A minibinder against a bacterial PaaI family thioesterase

The starting design is a 67-residue helical minibinder that rests against a bacterial PaaI family thioesterase, mainly through its first two helices and the loop between them. Nothing here has been assayed: all structures and effects on binding are a model's predictions.

Target: MDIQWIQEMLKDNFIEELGIEFLEKNDSGVILKLNASKKLMAPNGYIHGGAITSLADTACGIGTFLTLEKDQNFTTIELKTNFISAAKDGEDILCESKIIHKGRTTQVWDATVFNPDNKKKIALTRCTQFIFNK

Starting design: SEEVPEISVEDLANVLRGYLDYGMSGKQVLRIFKRYGVTREDIMEAEGLSEEEAEELLEEMRREAAQ

Backbone model:
């Protein structure tokens, strides 16, 4: 499947400013990459927890967006991240989201932020979306 | 040469939702339409629009892209 339209949607907004790139849509969710830069570092030299959470939030949001039927919309009502390991600039950082529950009015998503080279888990996120008709 | 990509009715509806509800610009959407060869008829089917309504939507996108 060609993903160019998704990549275009992610331009000229907060997602692009953070260096978040769409890589892949699969049967259960999406895979994103964080192209980190020094401006995303916390004072301790590790990637800021807010940037990591934003990556996971985006992965869940794109996942939900791609599941919507005509005239549906969504908003995030819960977003929770547990930070497992620190990550530095220069590490490969991916996020994979997976739908856990697809209901009529709610969706629950998990997202895992990880280094694909060594399988280090960086963060685990659970996200709840409210689905409504426009 | 390069394979011409196709867009499903579902993906096209997602693009249009991005424009109507999520702040995608007319320029962004028209680049997508050009890449996938989206026709007015495709837009009519995806949104349940008349020919006139679909053309009005396209004209709005073109005006935005020209700014």

Binder residues I7, D11, N14, V15, I32 and Y36 gather around target W5, while N14, R17 and Y22 cover target F65. At the edges, binder R35, R31 and D21 form salt bridges with target D2, E8 and K134, respectively. Each candidate is made from the incumbent, the best design so far.

1. N14P/R35M changes binder N14, which lies against target W5 and F65 from helix 1, and R35, which pairs with target D2 and touches Q4 from helix 2. The candidate is predicted to underperform the incumbent and is dropped. It has no reliable pose. Proline may disturb the helix, and methionine cannot supply the salt bridge.

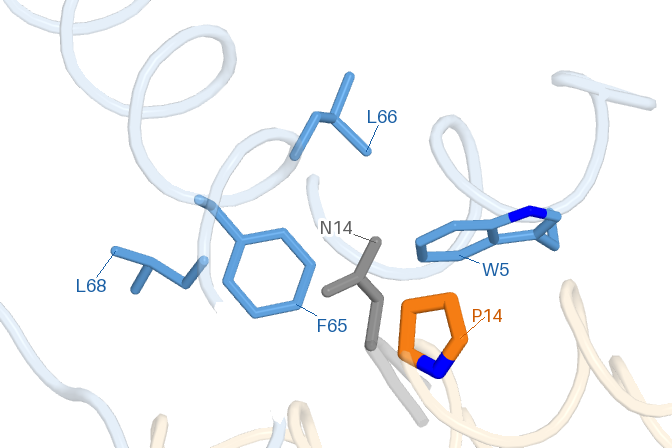
N14P beside target W5, F65, L66 and L68, with the old side chain gray, the new one orange and target residues blue. Here and below, any dashes link polar atoms that lie close in one sampled model; the description keeps to bonds found in a majority of the models.

2. I32F/E47D replaces I32 in helix 2, which contacts target W5 and E8, and E47 in helix 3, whose backbone hydrogen-bonds to target K70. In the model, the variant engages the target less strongly than the incumbent. Its placement is uncertain, but phenylalanine may fit poorly in the space isoleucine occupies.

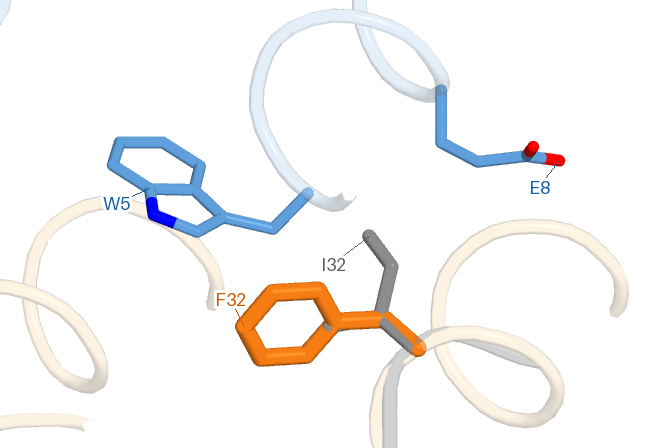
I32F, overlaid on the earlier design's pose, with target W5 and E8.

3. R35N/A46L substitutes the arginine that meets target D2 and Q4, and a helix 3 alanine that grazes target K70. The variant is expected to bind less strongly. No dependable pose emerges, though a short, neutral asparagine is plausibly a poor stand-in for arginine opposite an aspartate.

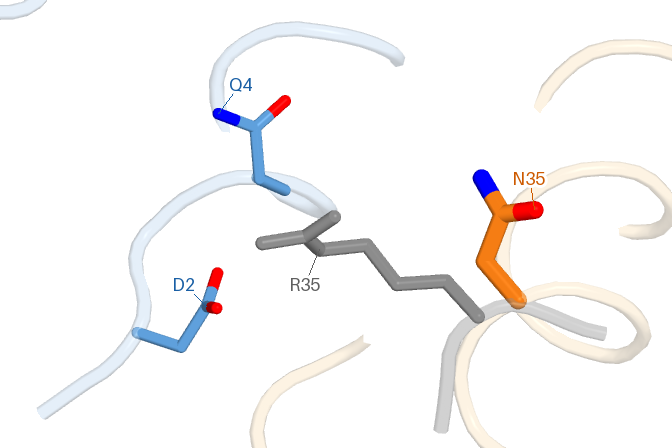
R35N, overlaid on the earlier design's pose, with target D2 and Q4.

4. D21Q/Y22I alters the helix 1 partner of target K134 and the loop tyrosine that covers target F65, N73 and F74, hydrogen-bonding to N73. Predicted binding is neither tighter nor looser, so the incumbent stays. Q21 touches target D71 and K134, and its backbone bonds to N73, while I22 keeps only F65. Gains and losses may cancel.

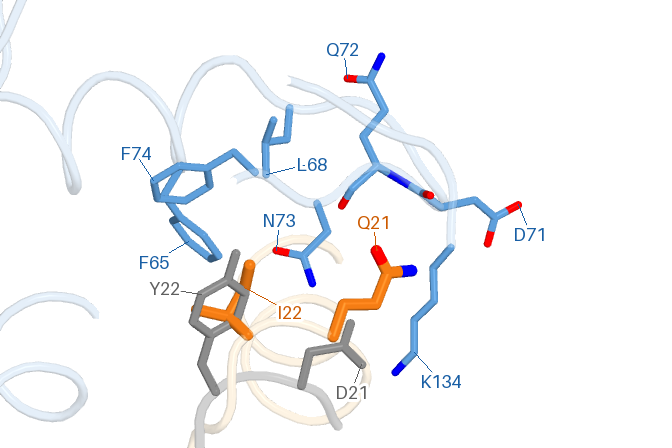
D21Q/Y22I among target F65, D71, N73, F74 and K134.

5. D11E/I32L makes conservative changes at two neighbours of target W5: D11 in helix 1, and I32, which also touches target E8. The pair weakens computed binding and leaves the pose unresolved. A longer acid or a shifted branch point may spoil the fit around the tryptophan.

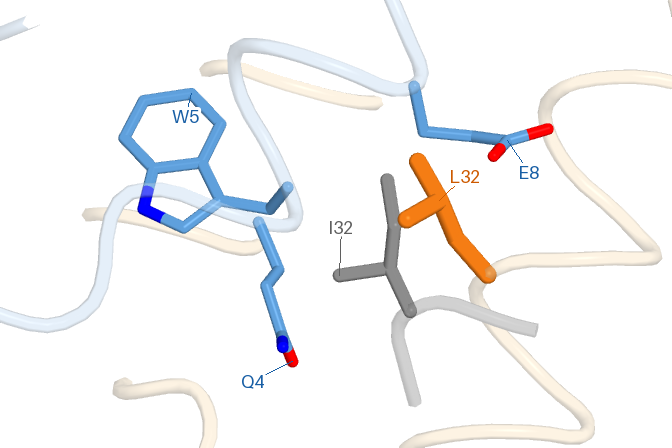
I32L near target Q4, W5 and E8.

6. N14L/D21N replaces the asparagine against target W5 and F65 and the aspartate paired with target K134. The candidate is predicted to outperform the incumbent and takes its place. L14 reaches target L66 as well as W5 and F65. N21 touches K134 without a salt bridge, and its backbone bonds to target N73. Leucine probably suits this nonpolar patch better than an amide, although either substitution could contribute.

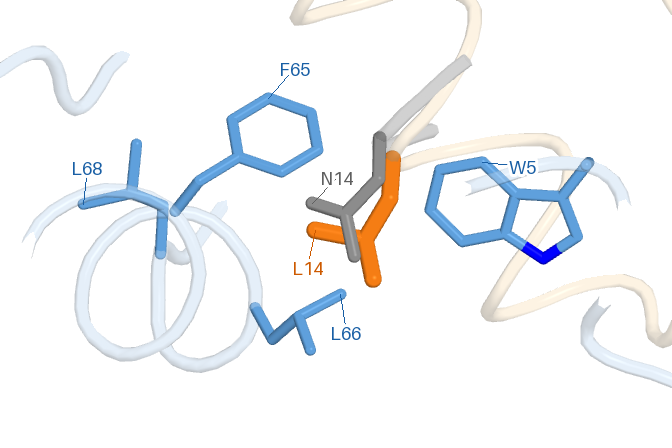
N14L with target W5, F65, L66 and L68.

7. L14Y/Y36N exchanges that leucine together with Y36 in helix 2, which lies against target D2 and W5 and hydrogen-bonds to D2 and the backbone of Q4 and W5. The modelled variant engages the target less strongly than the incumbent. It cannot be placed with confidence. Tyrosine may be too bulky at 14, and asparagine too short at 36.

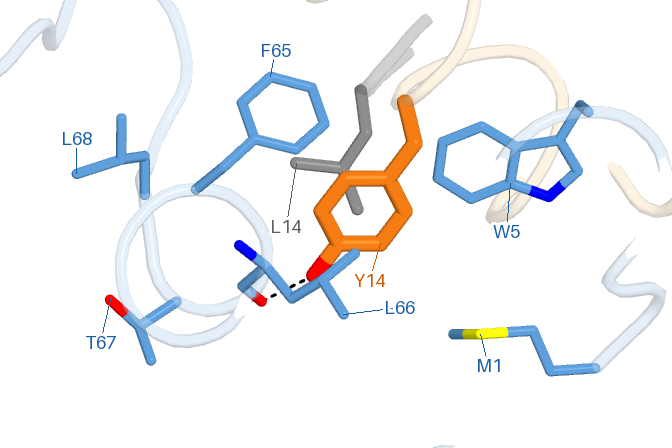
L14Y with target M1, W5, F65 and L66.

8. L14E/R31Q changes the leucine on target W5, F65 and L66, and the helix 2 arginine that now bridges to target E8 and D12. The variant is expected to bind far less strongly. With no trustworthy pose, the likely causes are a charge placed on a nonpolar patch and the removal of a charge that complements the target's acids.

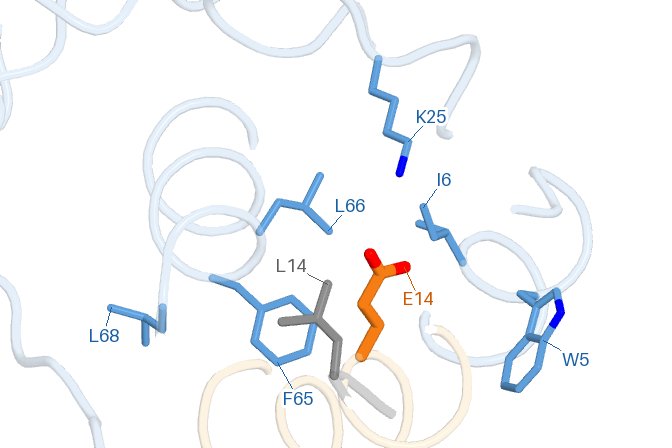
L14E with target W5, I6, K25, F65 and L66.

9. Y22G/G23Y moves the loop tyrosine along by one position. In the incumbent, Y22 touches target M9, F65 and F74, while G23 has no lasting contact. The prediction is a tighter binder, and both substitutions carry forward. Y23 takes over F65 and F74, G22 sits free of the target, and N21 gains a hydrogen bond to the backbone of target Q72. Glycine's flexibility may let the loop present the ring at a better angle.

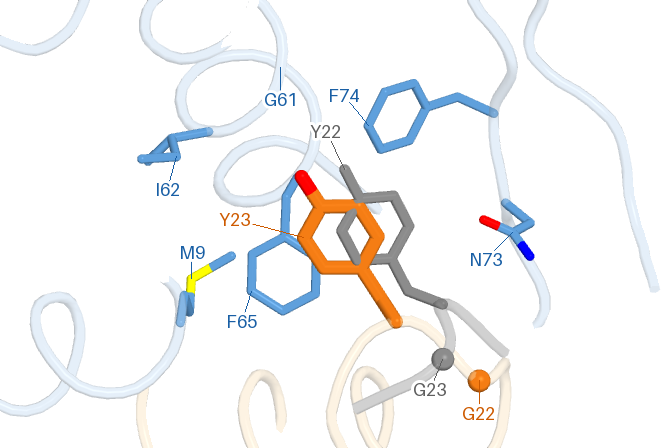
Y22G/G23Y with target M9, F65, N73 and F74.

10. E3N/E6K alters the binder's N-terminal loop, where E3 has no stable partner and E6 touches target M1 and pairs backbone to backbone with D2. Predicted binding is essentially unchanged, and the incumbent stays. N3 remains free and K6 keeps the same contacts, probably because they depend little on side-chain charge.

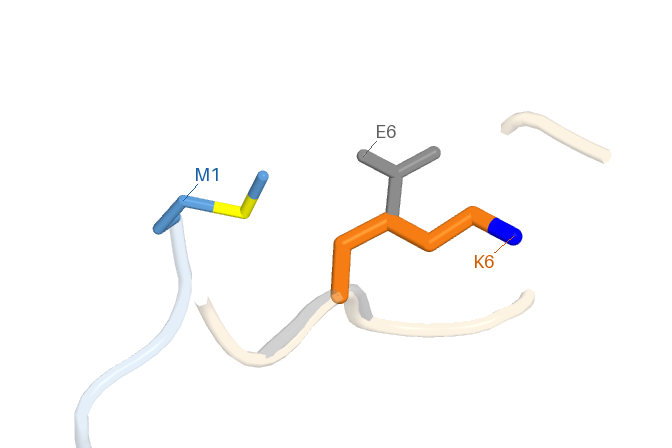
E6K beside target M1.

11. L14A/R35V shortens both the leucine, here against target W5 and L66, and the arginine paired with target D2. The candidate is predicted to underperform the incumbent by a wide margin. A14 reaches only W5, V35 merely brushes target Q4, and binder E6 and S8 let go of the target's N-terminus. Reduced nonpolar contact and the missing salt bridge may both matter.

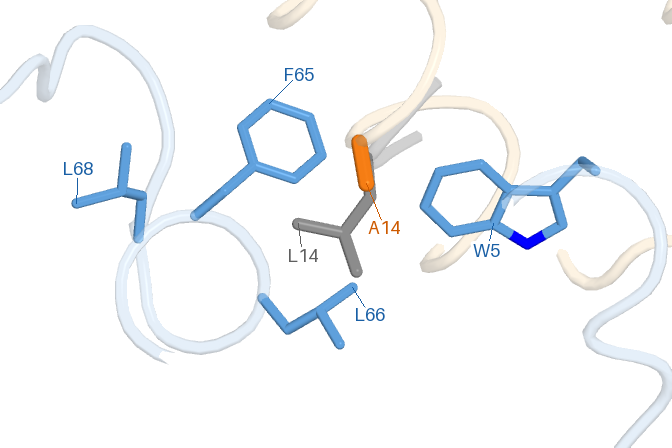
L14A with target W5, F65, L66 and L68.

12. E6K/L58I repeats the charge reversal beside target M1 and D2 and changes L58, which lies off the interface in helix 4. In the model, the variant engages the target about as strongly as the incumbent, and it is not kept. K6 preserves the contacts of E6 and I58 makes none, suggesting that both substitutions are tolerated.

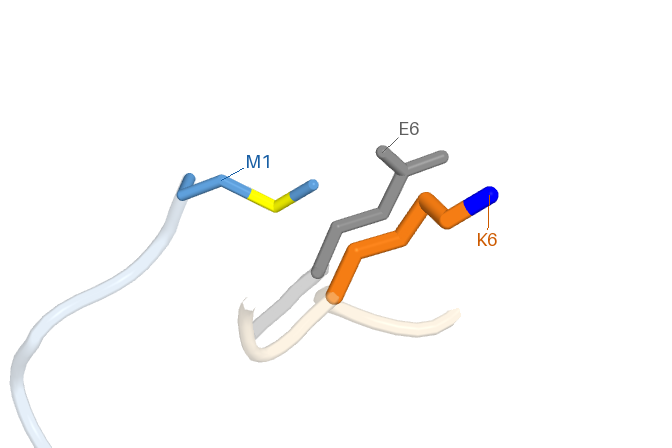
E6K next to target M1.

13. P5M/R35P replaces two partners of target D2: the loop proline resting against it and the arginine that balances its charge. The pair weakens predicted binding. M5 touches target Q4 instead, P35 has no steady contact, and E6 and S8 again lose the target's N-terminus. New backbone-mediated bonds from binder D11 and E47 apparently do not compensate, and proline may also strain helix 2.

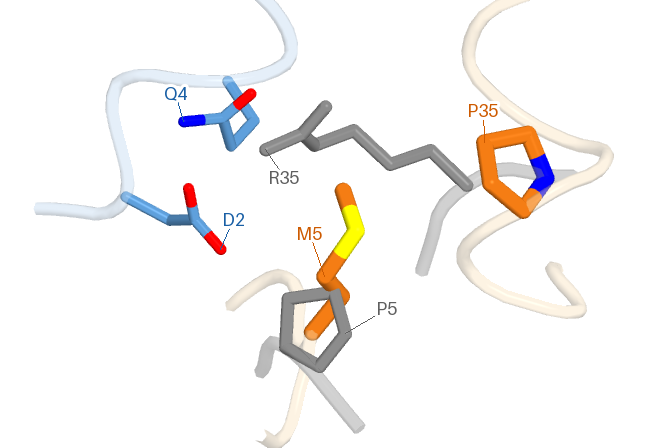
P5M/R35P with target D2 and Q4.

14. Y19F/E45K removes a hydroxyl in helix 1 and reverses a charge in helix 3, at positions without persistent target contact. The candidate is predicted to outperform the incumbent and replaces it. Neither new residue engages the target, so the contacts do not explain the gain.

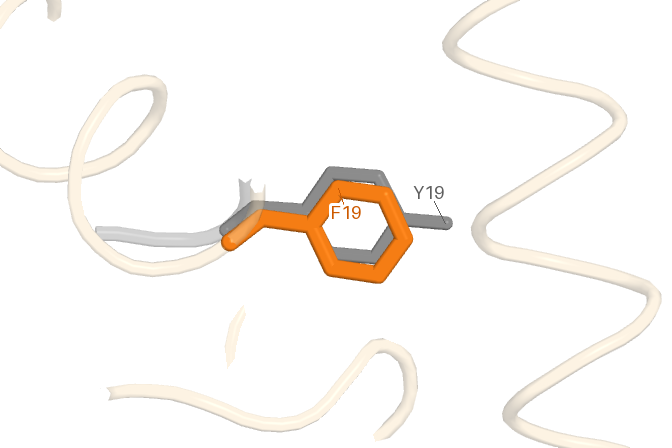
Y19F, with no target residue close enough to draw.

15. L14F/K27S changes the leucine against target W5, F65 and L66, and a helix 2 lysine that skims target D12. The modelled variant engages the target far less strongly than the incumbent. F14 touches the same residues and S27 none, so the contacts say little about a loss this large. The rigid ring may fit badly, or the lysine may help near the target's acids.

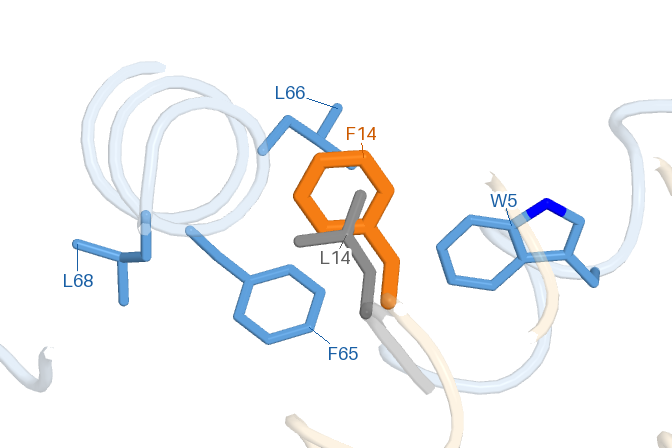
L14F with target W5, F65, L66 and L68.

16. L14N/L58I restores the original asparagine in place of the leucine on target W5, F65 and L66, and again alters the noncontacting L58. The variant is expected to bind far less strongly. N14 retains only W5. Because L58I appears harmless in candidate 12, the loss probably comes from position 14 and its reduced cover of the nonpolar patch.

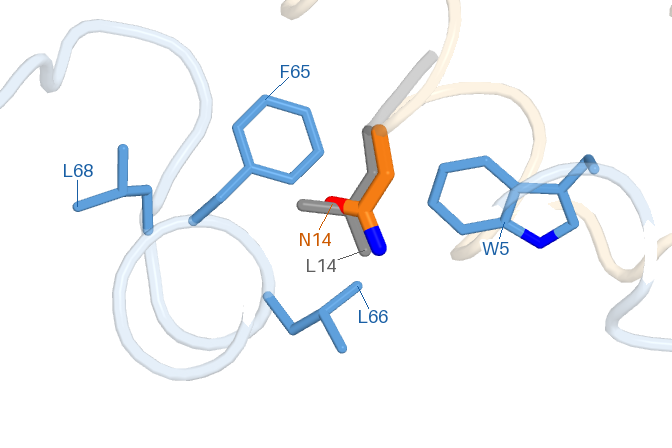
L14N with target W5, F65, L66 and L68.

17. G37A/E47L replaces a loop glycine with no regular target contact and the helix 3 glutamate, which now only grazes target K70. The pair is predicted to make a tighter binder and carries forward. Neither new residue holds the target. Elsewhere, Y23 gains target N73, while L14 loses target W5 and R17 loses target E69. These shifts offer no clear explanation.

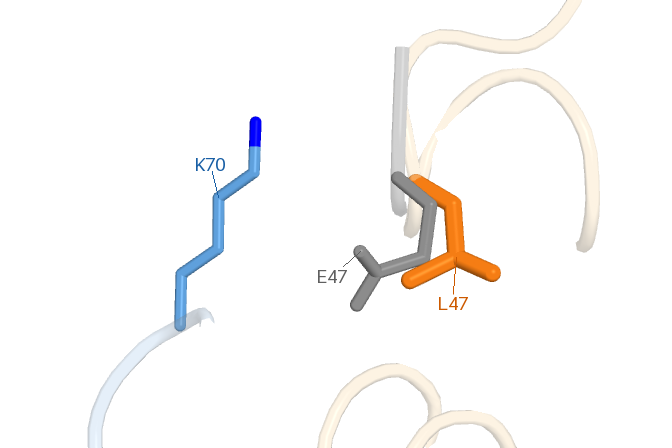
E47L near target K70.

18. S25T/I32V enlarges a loop serine outside the interface and trims the isoleucine against target W5 and E8. Computed binding is about unchanged, and the incumbent stays. T25 makes no contact, V32 keeps both partners, and L14 regains W5. Valine shares isoleucine's beta branching, which may preserve a fit that leucine and phenylalanine do not.

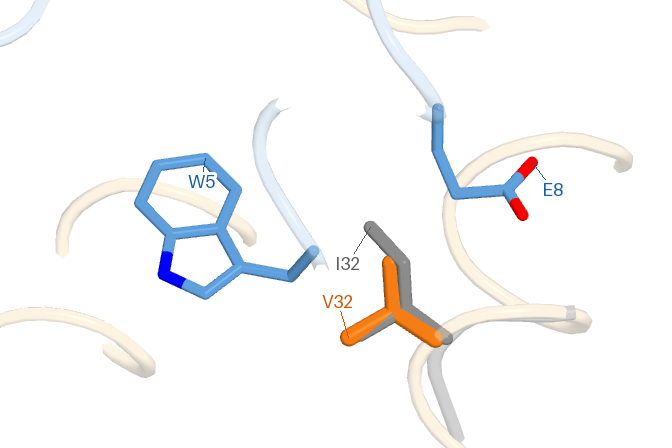
I32V with target W5 and E8.

The best design overall is candidate 17, carrying N14L/Y19F/D21N/Y22G/G23Y/G37A/E45K/E47L. It is predicted to bind far better than the starting design, and its interface is modelled with confidence.

Final design: SEEVPEISVEDLALVLRGFLNGYMSGKQVLRIFKRYAVTREDIMKALGLSEEEAEELLEEMRREAAQ

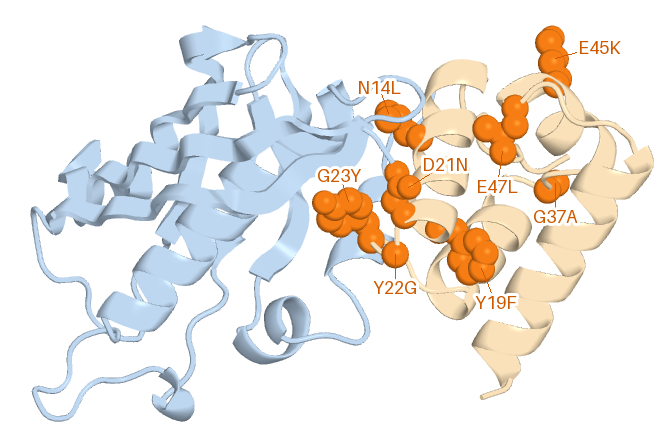
The final complex, with the target pale blue, the binder pale orange and side chains that differ from the start as orange spheres.

The predictions favor a binder that covers the target's nonpolar W5, F65, L66 and F74 with side chains of suitable shape. The clearest preference is for leucine at binder position 14, which reaches L66; candidates with smaller, polar, charged or aromatic residues there all fare worse, though each carries a second substitution. Binder I7, D11, V15, I32 and Y36 enclose W5, with isoleucine or valine suiting position 32 and Y36 adding hydrogen bonds to target D2 and the nearby backbone. In the loop, the favored arrangement is glycine at 22 and tyrosine at 23, whose ring lies on target F65 and F74, beside a neutral N21 bonded to the backbone of target Q72.

At the acidic rim, the predictions favor arginines at binder positions 31 and 35, facing target E8 and D12 and target D2, respectively. Position 6 tolerates either charge, and F19, A37, K45 and L47 arrive in favorable pairs without a direct interface role. The predictions argue against removing the rim arginines, putting proline in the contacting helices, and placing charge or extra bulk at position 14.